Researcher: The target is a TipAS antibiotic-recognition domain-containing protein from Bacillota: MDFKAFDTRKIDEYRKQAKEQWGQTPAWKEYEEKSKGRTKEDEKQLGNDIMQLFVEFGAMKEMDPASEEVQKQVAKLQQLITDTCYICTNEILFGLGQMYAAGGDFTTNIDAVGGEGTAVFSAEAIKIYCGK

The starting design is a 79-residue minibinder: SEDEKKVKEYEKEAENVVKFVAKASKDLKGSANPGMVFWFLHALRGLFMPLLVELKKYAKSKEESDKIKNRLMKEMMKI

Computed backbone of the complex, before any changes:
Amino acid sequence: MDFKAFDTRKIDEYRKQAKEQWGQTPAWKEYEEKSKGRTKEDEKQLGNDIMQLFVEFGAMKEMDPASEEVQKQVAKLQQLITDTCYICTNEILFGLGQMYAAGGDFTTNIDAVGGEGTAVFSAEAIKIYCGK
Amino acid sequence: SEDEKKVKEYEKEAENVVKFVAKASKDLKGSANPGMVFWFLHALRGLFMPLLVELKKYAKSKEESDKIKNRLMKEMMKI
């Protein structure tokens, strides 16, 4: 599939609206600083990168979520978010993990790429990583 | 007080993020590269969390900030 051919107009419309509404917040300003110079192709690659992290979490589902290998995977996720969006503290990461496991669109999308139970496994690993 | 006004402002902004994410999630479903949609909606939810962190700085107590956070987290988690 050639990602360069994808129509991103709806995403661009929502991004513009989000900037108009929250553009003066510290979180949005940090996001803009980290995204400076980022092309549409870079954003497509970021989408692939985060989905690949969940593919990898899915491959670890039989492992102890507290194991060093799984905990390193959580660190990779935290670092990706920190490098690309905003500084992802353990408090923020724990909240994201709760959203992954909530049974909504995040759960469905994560499990679609990682297999059934991937989102719940990821959330358990994150909870352990954050000391919860 | 100025702290109470800040709490209400951050709470309102976080509520607006919840509504925005819900609308965006529905409208973007199946419309573009699934990874890009996921990443964008993921980034928006992450924007929500820093607003709650800022709210915490001005809340009267941990109980006040936790009550607001728990309510808004439940709303976001329903999406």
């Amino acid at each position: 599939m050639d990602f360069k051919a994808f129509d991103t107009r709806k995403i661009d419309e929502y991004r513009k609206q989000a900037k108009e509404q929250w553009g003066q917040t510290p979180a949005w300003k940090e996001y803009e600083e980290k995204s400076k110079g980022r092309t549409k192709e870079d954003e497509k690659q970021l989408g692939n990168d985060i989905m690949q992290l969940f593919v990898e979490f899915g491959a670890m589902k039989e492992m102890d979520p507290a194991s060093e290998e799984v905990q390193k995977q959580v660190a990779k996720l935290q670092q990706l978010i920190t490098d690309t969006c905003y500084i992802c503290t353990n408090e923020i990461l724990f909240g994201l993990g709760q959203m992954y496991a909530a049974g909504g669109d995040f759960t469905t999308n994560i499990d679609a790429v990682g297999g059934e139970g991937t989102a719940v496994f990821s959330a358990e690993a994150i909870k352990i990583y954050c000391g919860k | 007080s100025e702290d109470e006004k800040k709490v209400k402002e951050y709470e309102k902004e976080a509520e607006n993020v919840v509504k925005f994410v819900a609308k965006a999630s529905k409208d973007l479903k199946g419309s573009a590269n699934p990874g890009m949609v996921f990443w964008f909606l993921h980034a928006l939810r992450g924007l929500f969390m820093p607003l709650l962190v800022e709210l915490k700085k001005y809340a009267k107590s941990k109980e006040e900030s936790d009550k607001i956070k728990n309510r808004l987290m439940k709303e976001m988690m329903k999406i």

Where do they meet?

Modeller: Binder helix 2 lies along a largely hydrophobic site that includes target Ile50, Ile81, Tyr100 and Phe106. Helix 1 covers target Tyr14 and Trp22, and helix 3 reaches target Met99. All structures and binding outcomes here are computed predictions, not measurements.

Researcher: Do the binder replacements p.Trp39Phe and p.Met77Lys together weaken binding?

Modeller: No, predicted binding looks unaffected. The smaller ring keeps target Leu46, Ile50 and Cys85, trading Tyr31 and Gly47 for Thr84. The lysine keeps target Gln98 and Ala102 but loses Met99. The starting design remains the parent, on which variants are built until one outperforms it.

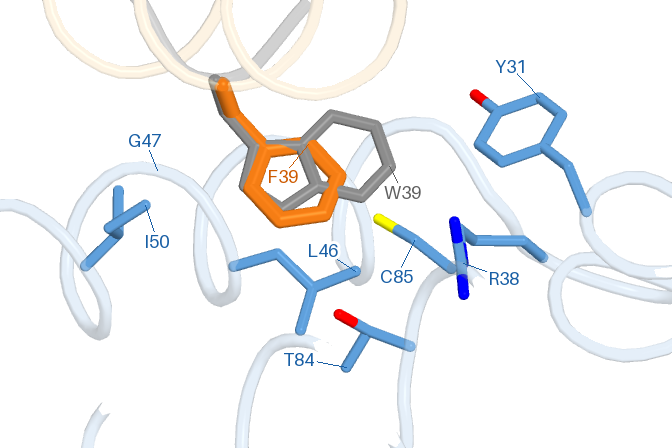
Replacement p.Trp39Phe, old side chain gray and new orange, with target residues including Leu46, Ile50 and Cys85 in blue. Dashes in these pictures mark polar contacts in a single prediction; the text goes by what most predictions agree on, which may be fewer bonds.

Researcher: How would you describe the impact of p.Glu13Leu?

Modeller: Negligible, by prediction. Glutamate hydrogen-bonds to target Trp22, whereas leucine rests against that residue and makes a backbone hydrogen bond.

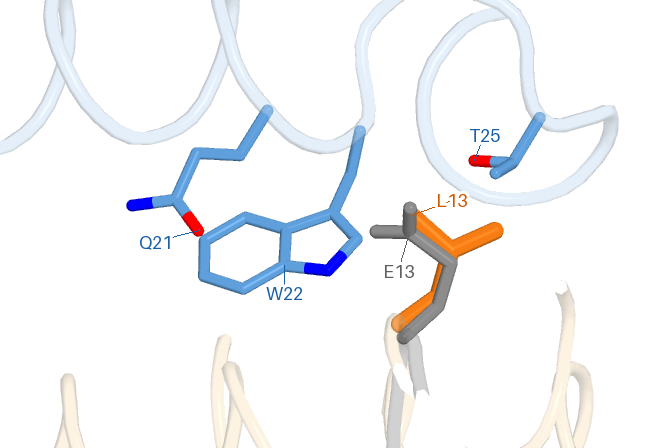
Replacement p.Glu13Leu beside target Gln21, Trp22 and Thr25.

Researcher: Are p.Lys23Leu and p.Phe38Met tolerated without loss of affinity?

Modeller: No, predicted affinity falls. Binder Phe38 touches target Ile50, Met51, Phe54, Phe106, Asn109 and Ile110, while methionine retains only Asn109. Leucine also loses the lysine's hydrogen bond to target Tyr14. Vacating the hydrophobic cluster plausibly costs more, but neither replacement is isolated.

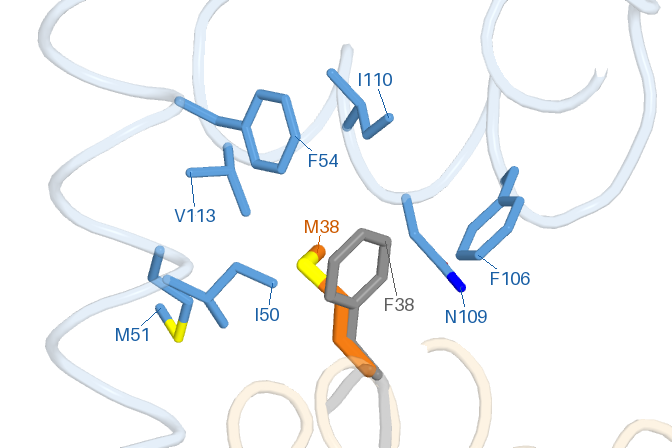
Replacement p.Phe38Met with target Ile50, Phe54, Phe106 and Asn109.

Researcher: Does p.Leu47Glu weaken binding?

Modeller: Yes, in the model it does. Glutamate keeps leucine's contacts with target Trp22, Ala27 and Trp28, adding hydrogen bonds to Thr25 and the Trp28 backbone. These probably cannot repay the cost of stripping water from a charge among nonpolar neighbours.

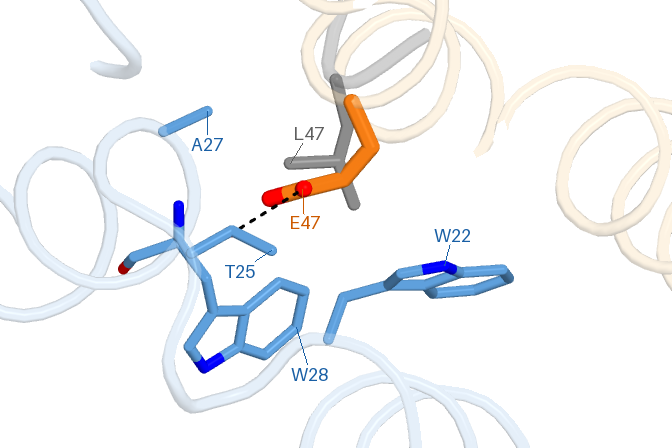
Replacement p.Leu47Glu among target Trp22, Thr25, Ala27 and Trp28.

Researcher: What is the impact of p.Ser25His with p.His42Ala?

Modeller: Strongly negative, the prediction says. Binder His42 hydrogen-bonds to target Tyr100 and nestles against Ile50, Ile81, Leu96 and Phe106. Alanine reaches only Phe106, probably leaving a cavity. Binder position 25 keeps its hydrogen bond to target Asp105, making it the less likely cause.

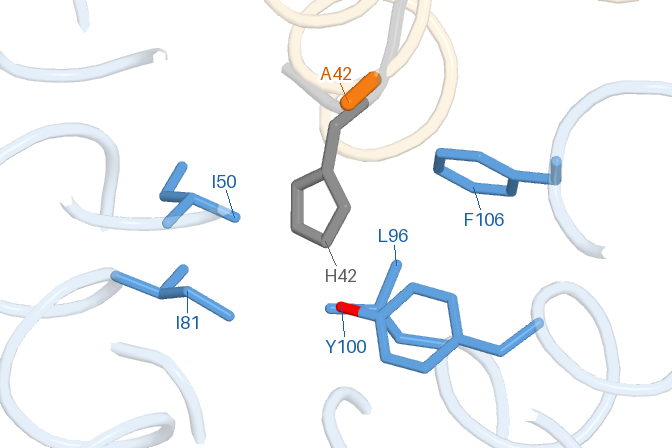
Replacement p.His42Ala with target Ile50, Ile81, Tyr100 and Phe106.

Researcher: Is p.Trp39Phe tolerated alone?

Modeller: Yes, with computed affinity about unchanged. Phenylalanine sits against target Leu46, Thr84 and Cys85, so tryptophan's wider reach seems dispensable.

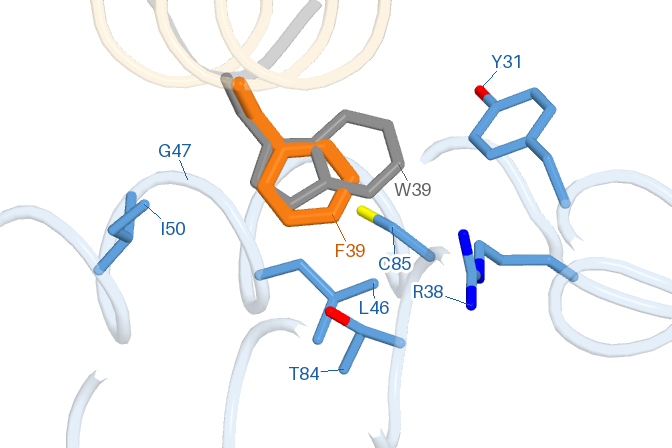
Replacement p.Trp39Phe near target Leu46, Thr84 and Cys85.

Researcher: Do p.Leu41Phe and p.Gly46Ala weaken binding?

Modeller: Yes, they are predicted to. Phenylalanine meets target Phe106 and alanine meets target Tyr86, both previously only grazed from these positions. However, binder Pro50 loses target Ile92. The added bulk may shift helix 2, though the contacts leave the cause unclear.

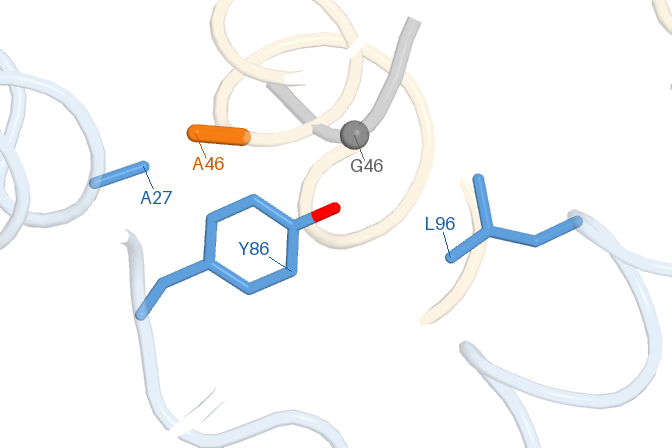
Replacement p.Gly46Ala with target Ala27, Tyr86 and Leu96.

Researcher: How does p.Leu28Phe affect binding?

Modeller: Negatively, according to the model. Both side chains lie against target Lys10, Ile11 and Tyr14, so their partners do not explain the loss. The rigid ring may simply fit less well.

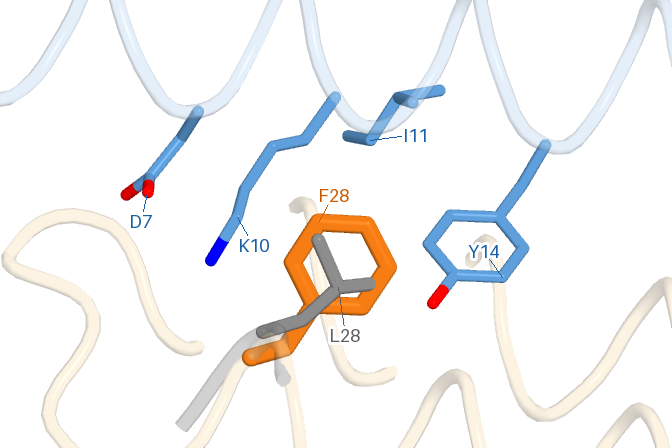
Replacement p.Leu28Phe beside target Lys10, Ile11 and Tyr14.

Researcher: Are p.Glu13Leu and p.Trp39Phe tolerated together?

Modeller: Yes, and predicted affinity even improves. Leucine adds nonpolar contact with target Trp22, while phenylalanine settles against target Leu46, Ile50, Thr84 and Cys85. Binder Ala43 and Leu47 gain backbone hydrogen bonds to target Tyr86. Neither replacement helps alone, so together they may seat the binder better. This variant becomes the parent.

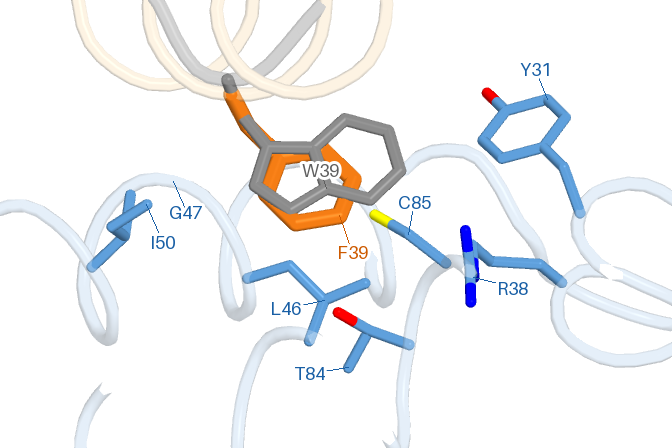
Replacement p.Trp39Phe among target Leu46, Ile50, Thr84 and Cys85.

Researcher: Do p.Ser25Phe and p.Ser31Tyr weaken binding?

Modeller: Yes, modelled binding drops. Binder Ser31, in a loop, has no lasting partner, whereas tyrosine hydrogen-bonds to the target backbone from Asp7 to Lys10. Phenylalanine, meanwhile, replaces a hydrogen bond to target Asp105 with a nonpolar ring against that charge, which may outweigh the gain.

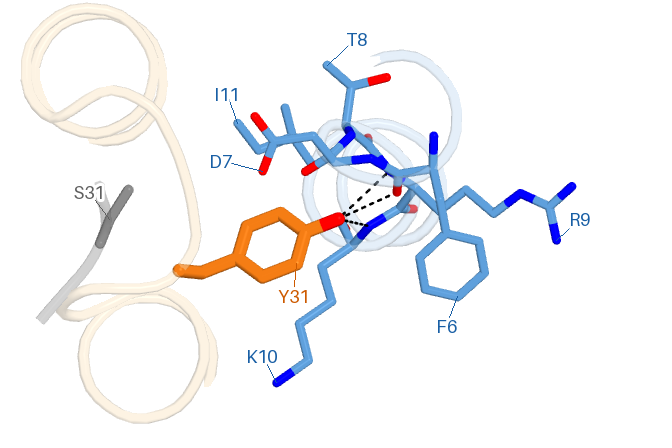
Replacement p.Ser31Tyr along target Phe6 through Ile11.

Researcher: How would you describe the impact of p.Met36Glu with p.Glu63Lys?

Modeller: Positive, by prediction. Methionine touches target Thr8, Ile11, Glu43 and Lys44. Glutamate keeps Ile11 and Glu43 and forms salt bridges with target Arg9 and Arg15, despite the like charge of nearby Asp12. Binder position 63, in helix 3, has no persistent target contact either way, so the bridges are the likelier cause, though unproven. Both replacements enter the parent.

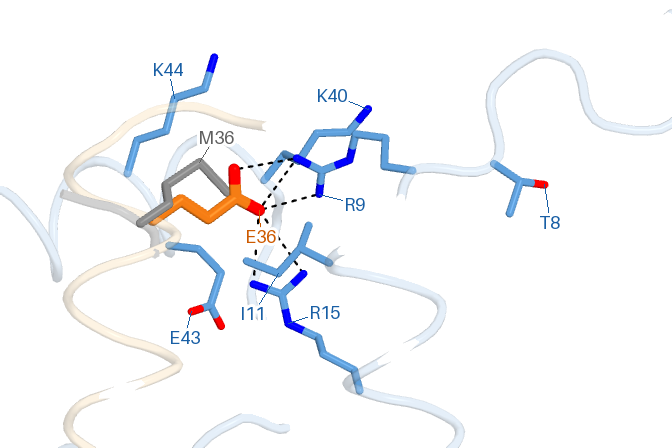
Replacement p.Met36Glu with target Arg9, Ile11, Arg15 and Glu43.

Researcher: Is p.Phe20Thr tolerated without loss of affinity?

Modeller: No, computed affinity is lost. This helix 1 ring spans target Tyr14, Gln17, Ala18 and Trp22. Threonine reaches only the two aromatics, probably covering too little surface. Binder Glu36 also loses its bridge to target Arg15.

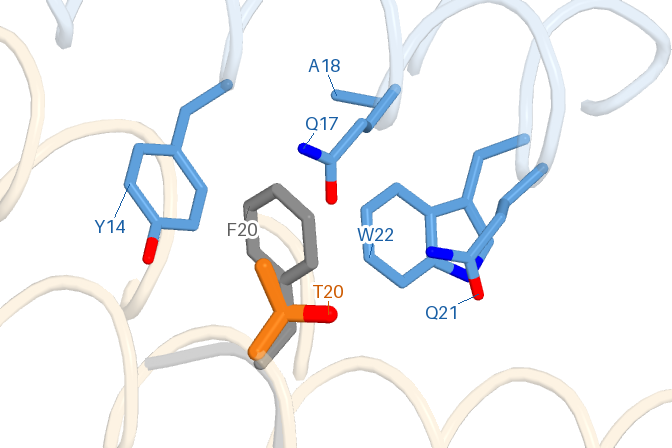
Replacement p.Phe20Thr beside target Tyr14, Gln17, Ala18 and Trp22.

Researcher: Does p.His42Met weaken binding?

Modeller: Yes, it is expected to. Methionine retains target Ile50, Ile81 and Phe106 but loses Leu96 and Tyr100, including the hydrogen bond. This pocket seems to prefer a compact ring with a polar edge to a flexible nonpolar chain.

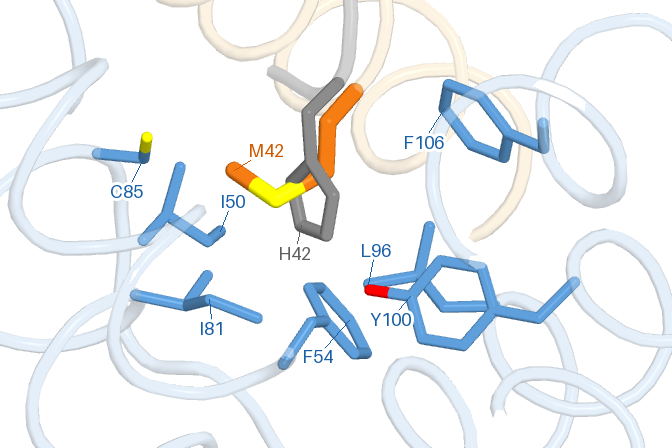
Replacement p.His42Met with target Ile50, Ile81, Leu96 and Tyr100.

Researcher: What is the impact of p.Pro50Ile?

Modeller: Positive, in the model. Isoleucine keeps proline's contacts with target Ala27 and Ile92 and adds Tyr86. It also restores a backbone amide hydrogen, which may steady helix 2. Elsewhere, binder Lys29 gains a salt bridge with target Asp105. This variant becomes the parent.

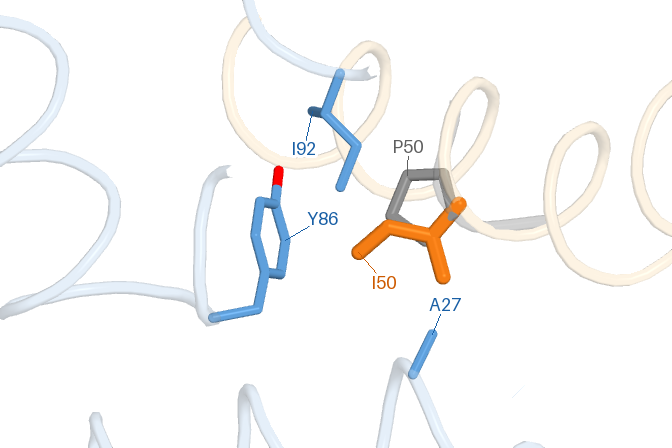
Replacement p.Pro50Ile among target Ala27, Tyr86 and Ile92.

Researcher: Is p.Tyr10His tolerated?

Modeller: Yes, with predicted affinity essentially unchanged. Tyrosine only brushes target Pro26 and histidine finds no stable partner, so little seems at stake. The parent stays.

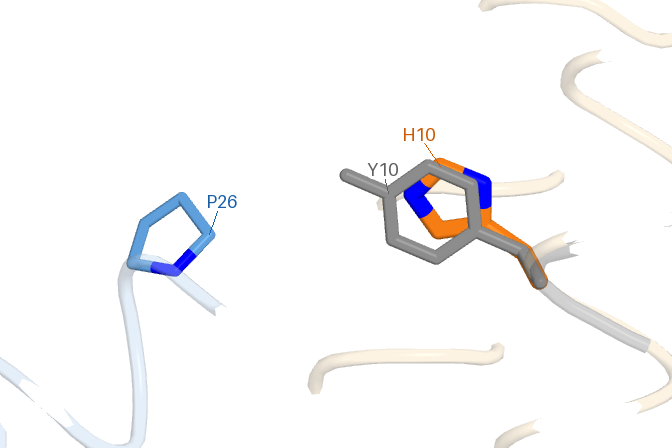
Replacement p.Tyr10His with target Pro26.

Researcher: Do p.Ala24Ile and p.His42Trp weaken binding?

Modeller: Yes, the predicted loss is large. Tryptophan still hydrogen-bonds to target Tyr100 but exchanges Leu96 for Leu77. Isoleucine, like alanine, touches target Tyr14, while nearby binder Leu28 loses target Ile11. Crowding by the larger ring is plausible, although both replacements may contribute.

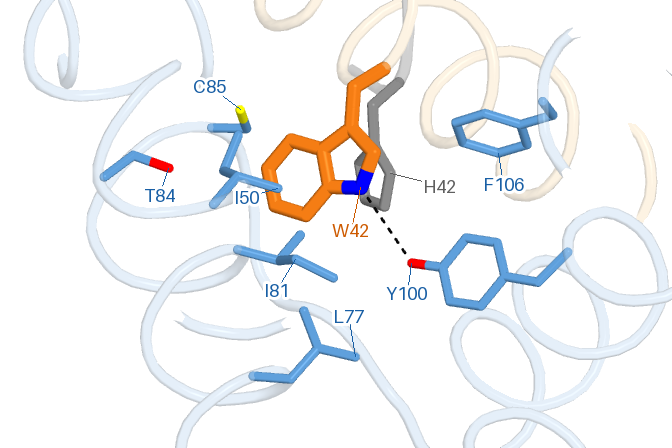
Replacement p.His42Trp with target Ile50, Leu77, Ile81 and Tyr100.

Researcher: How do p.Asn16Asp and p.Ala43Phe affect binding?

Modeller: Negligibly, the model suggests. Binder position 16 still only skims target Gln21 and Trp22. Phenylalanine adds packing against target Trp28, Tyr31, Cys85 and Tyr86, but binder Glu36 loses its bridge to target Arg15. Gains and losses may cancel, and neither replacement is kept.

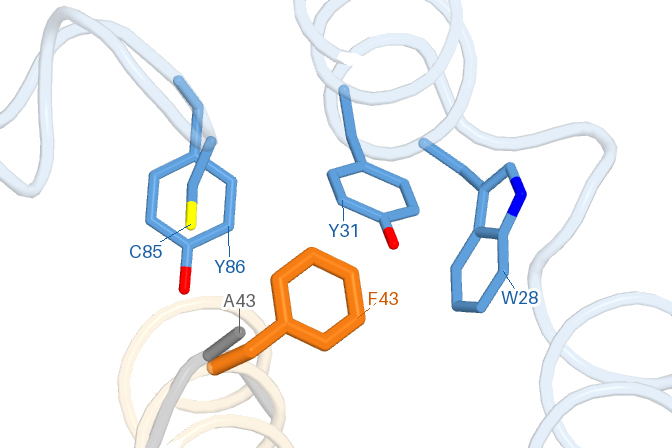
Replacement p.Ala43Phe among target Trp28, Tyr31, Cys85 and Tyr86.

Researcher: Is p.Ala24Val tolerated without loss of affinity?

Modeller: Yes, computed affinity is about level, so the parent stays. Valine leans on target Tyr14 as alanine does, finding no new partner.

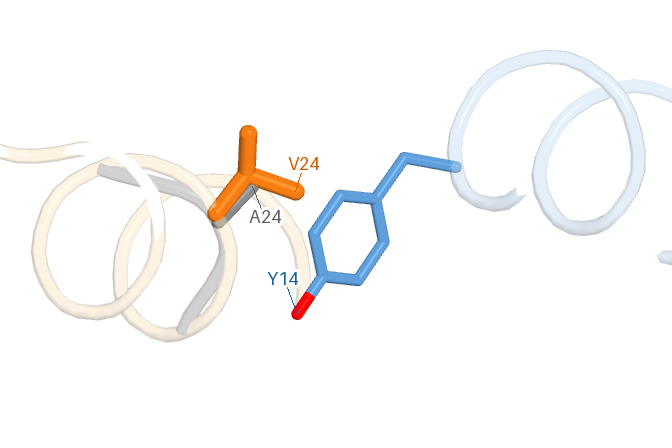
Replacement p.Ala24Val beside target Tyr14.

Researcher: Which design comes out best overall?

Modeller: The one carrying p.Glu13Leu, p.Met36Glu, p.Trp39Phe, p.Pro50Ile and p.Glu63Lys. It has a confidently modelled interface and is predicted to bind far better than the start: SEDEKKVKEYEKLAENVVKFVAKASKDLKGSANPGEVFFFLHALRGLFMILLVELKKYAKSKKESDKIKNRLMKEMMKI

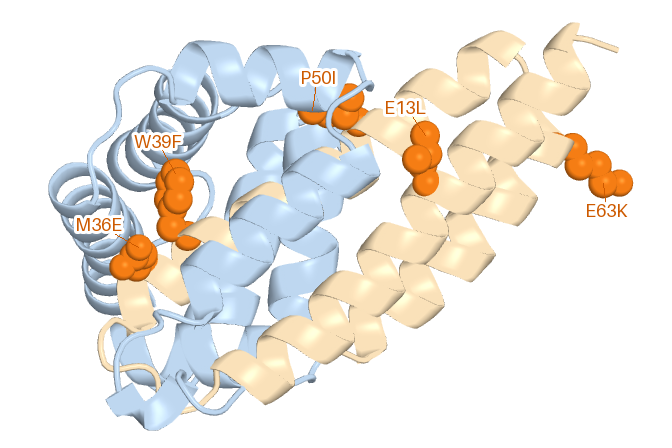
The final complex, target pale blue and binder pale orange, with side chains that differ from the start as orange spheres.

Researcher: What does this target want from a binder?

Modeller: On helix 2, the predictions favor Phe38 in the hydrophobic cluster around target Phe54, and His42 hydrogen-bonded to target Tyr100. They also favor nonpolar binder Leu47 and Ile50, and probably Glu36 facing target Arg15. On helix 1, they favor Phe20 across target Tyr14 and Trp22, and leucine over phenylalanine at position 28. Binder Leu13 and Phe39 help as a pair.

They argue against a negative charge at binder position 47, shrinking position 20, or exchanging His42 or Phe38, though the evidence on Phe38 comes from a paired change. Extra contacts alone are a poor guide, since several bulkier variants touch more of the target without improving predicted binding.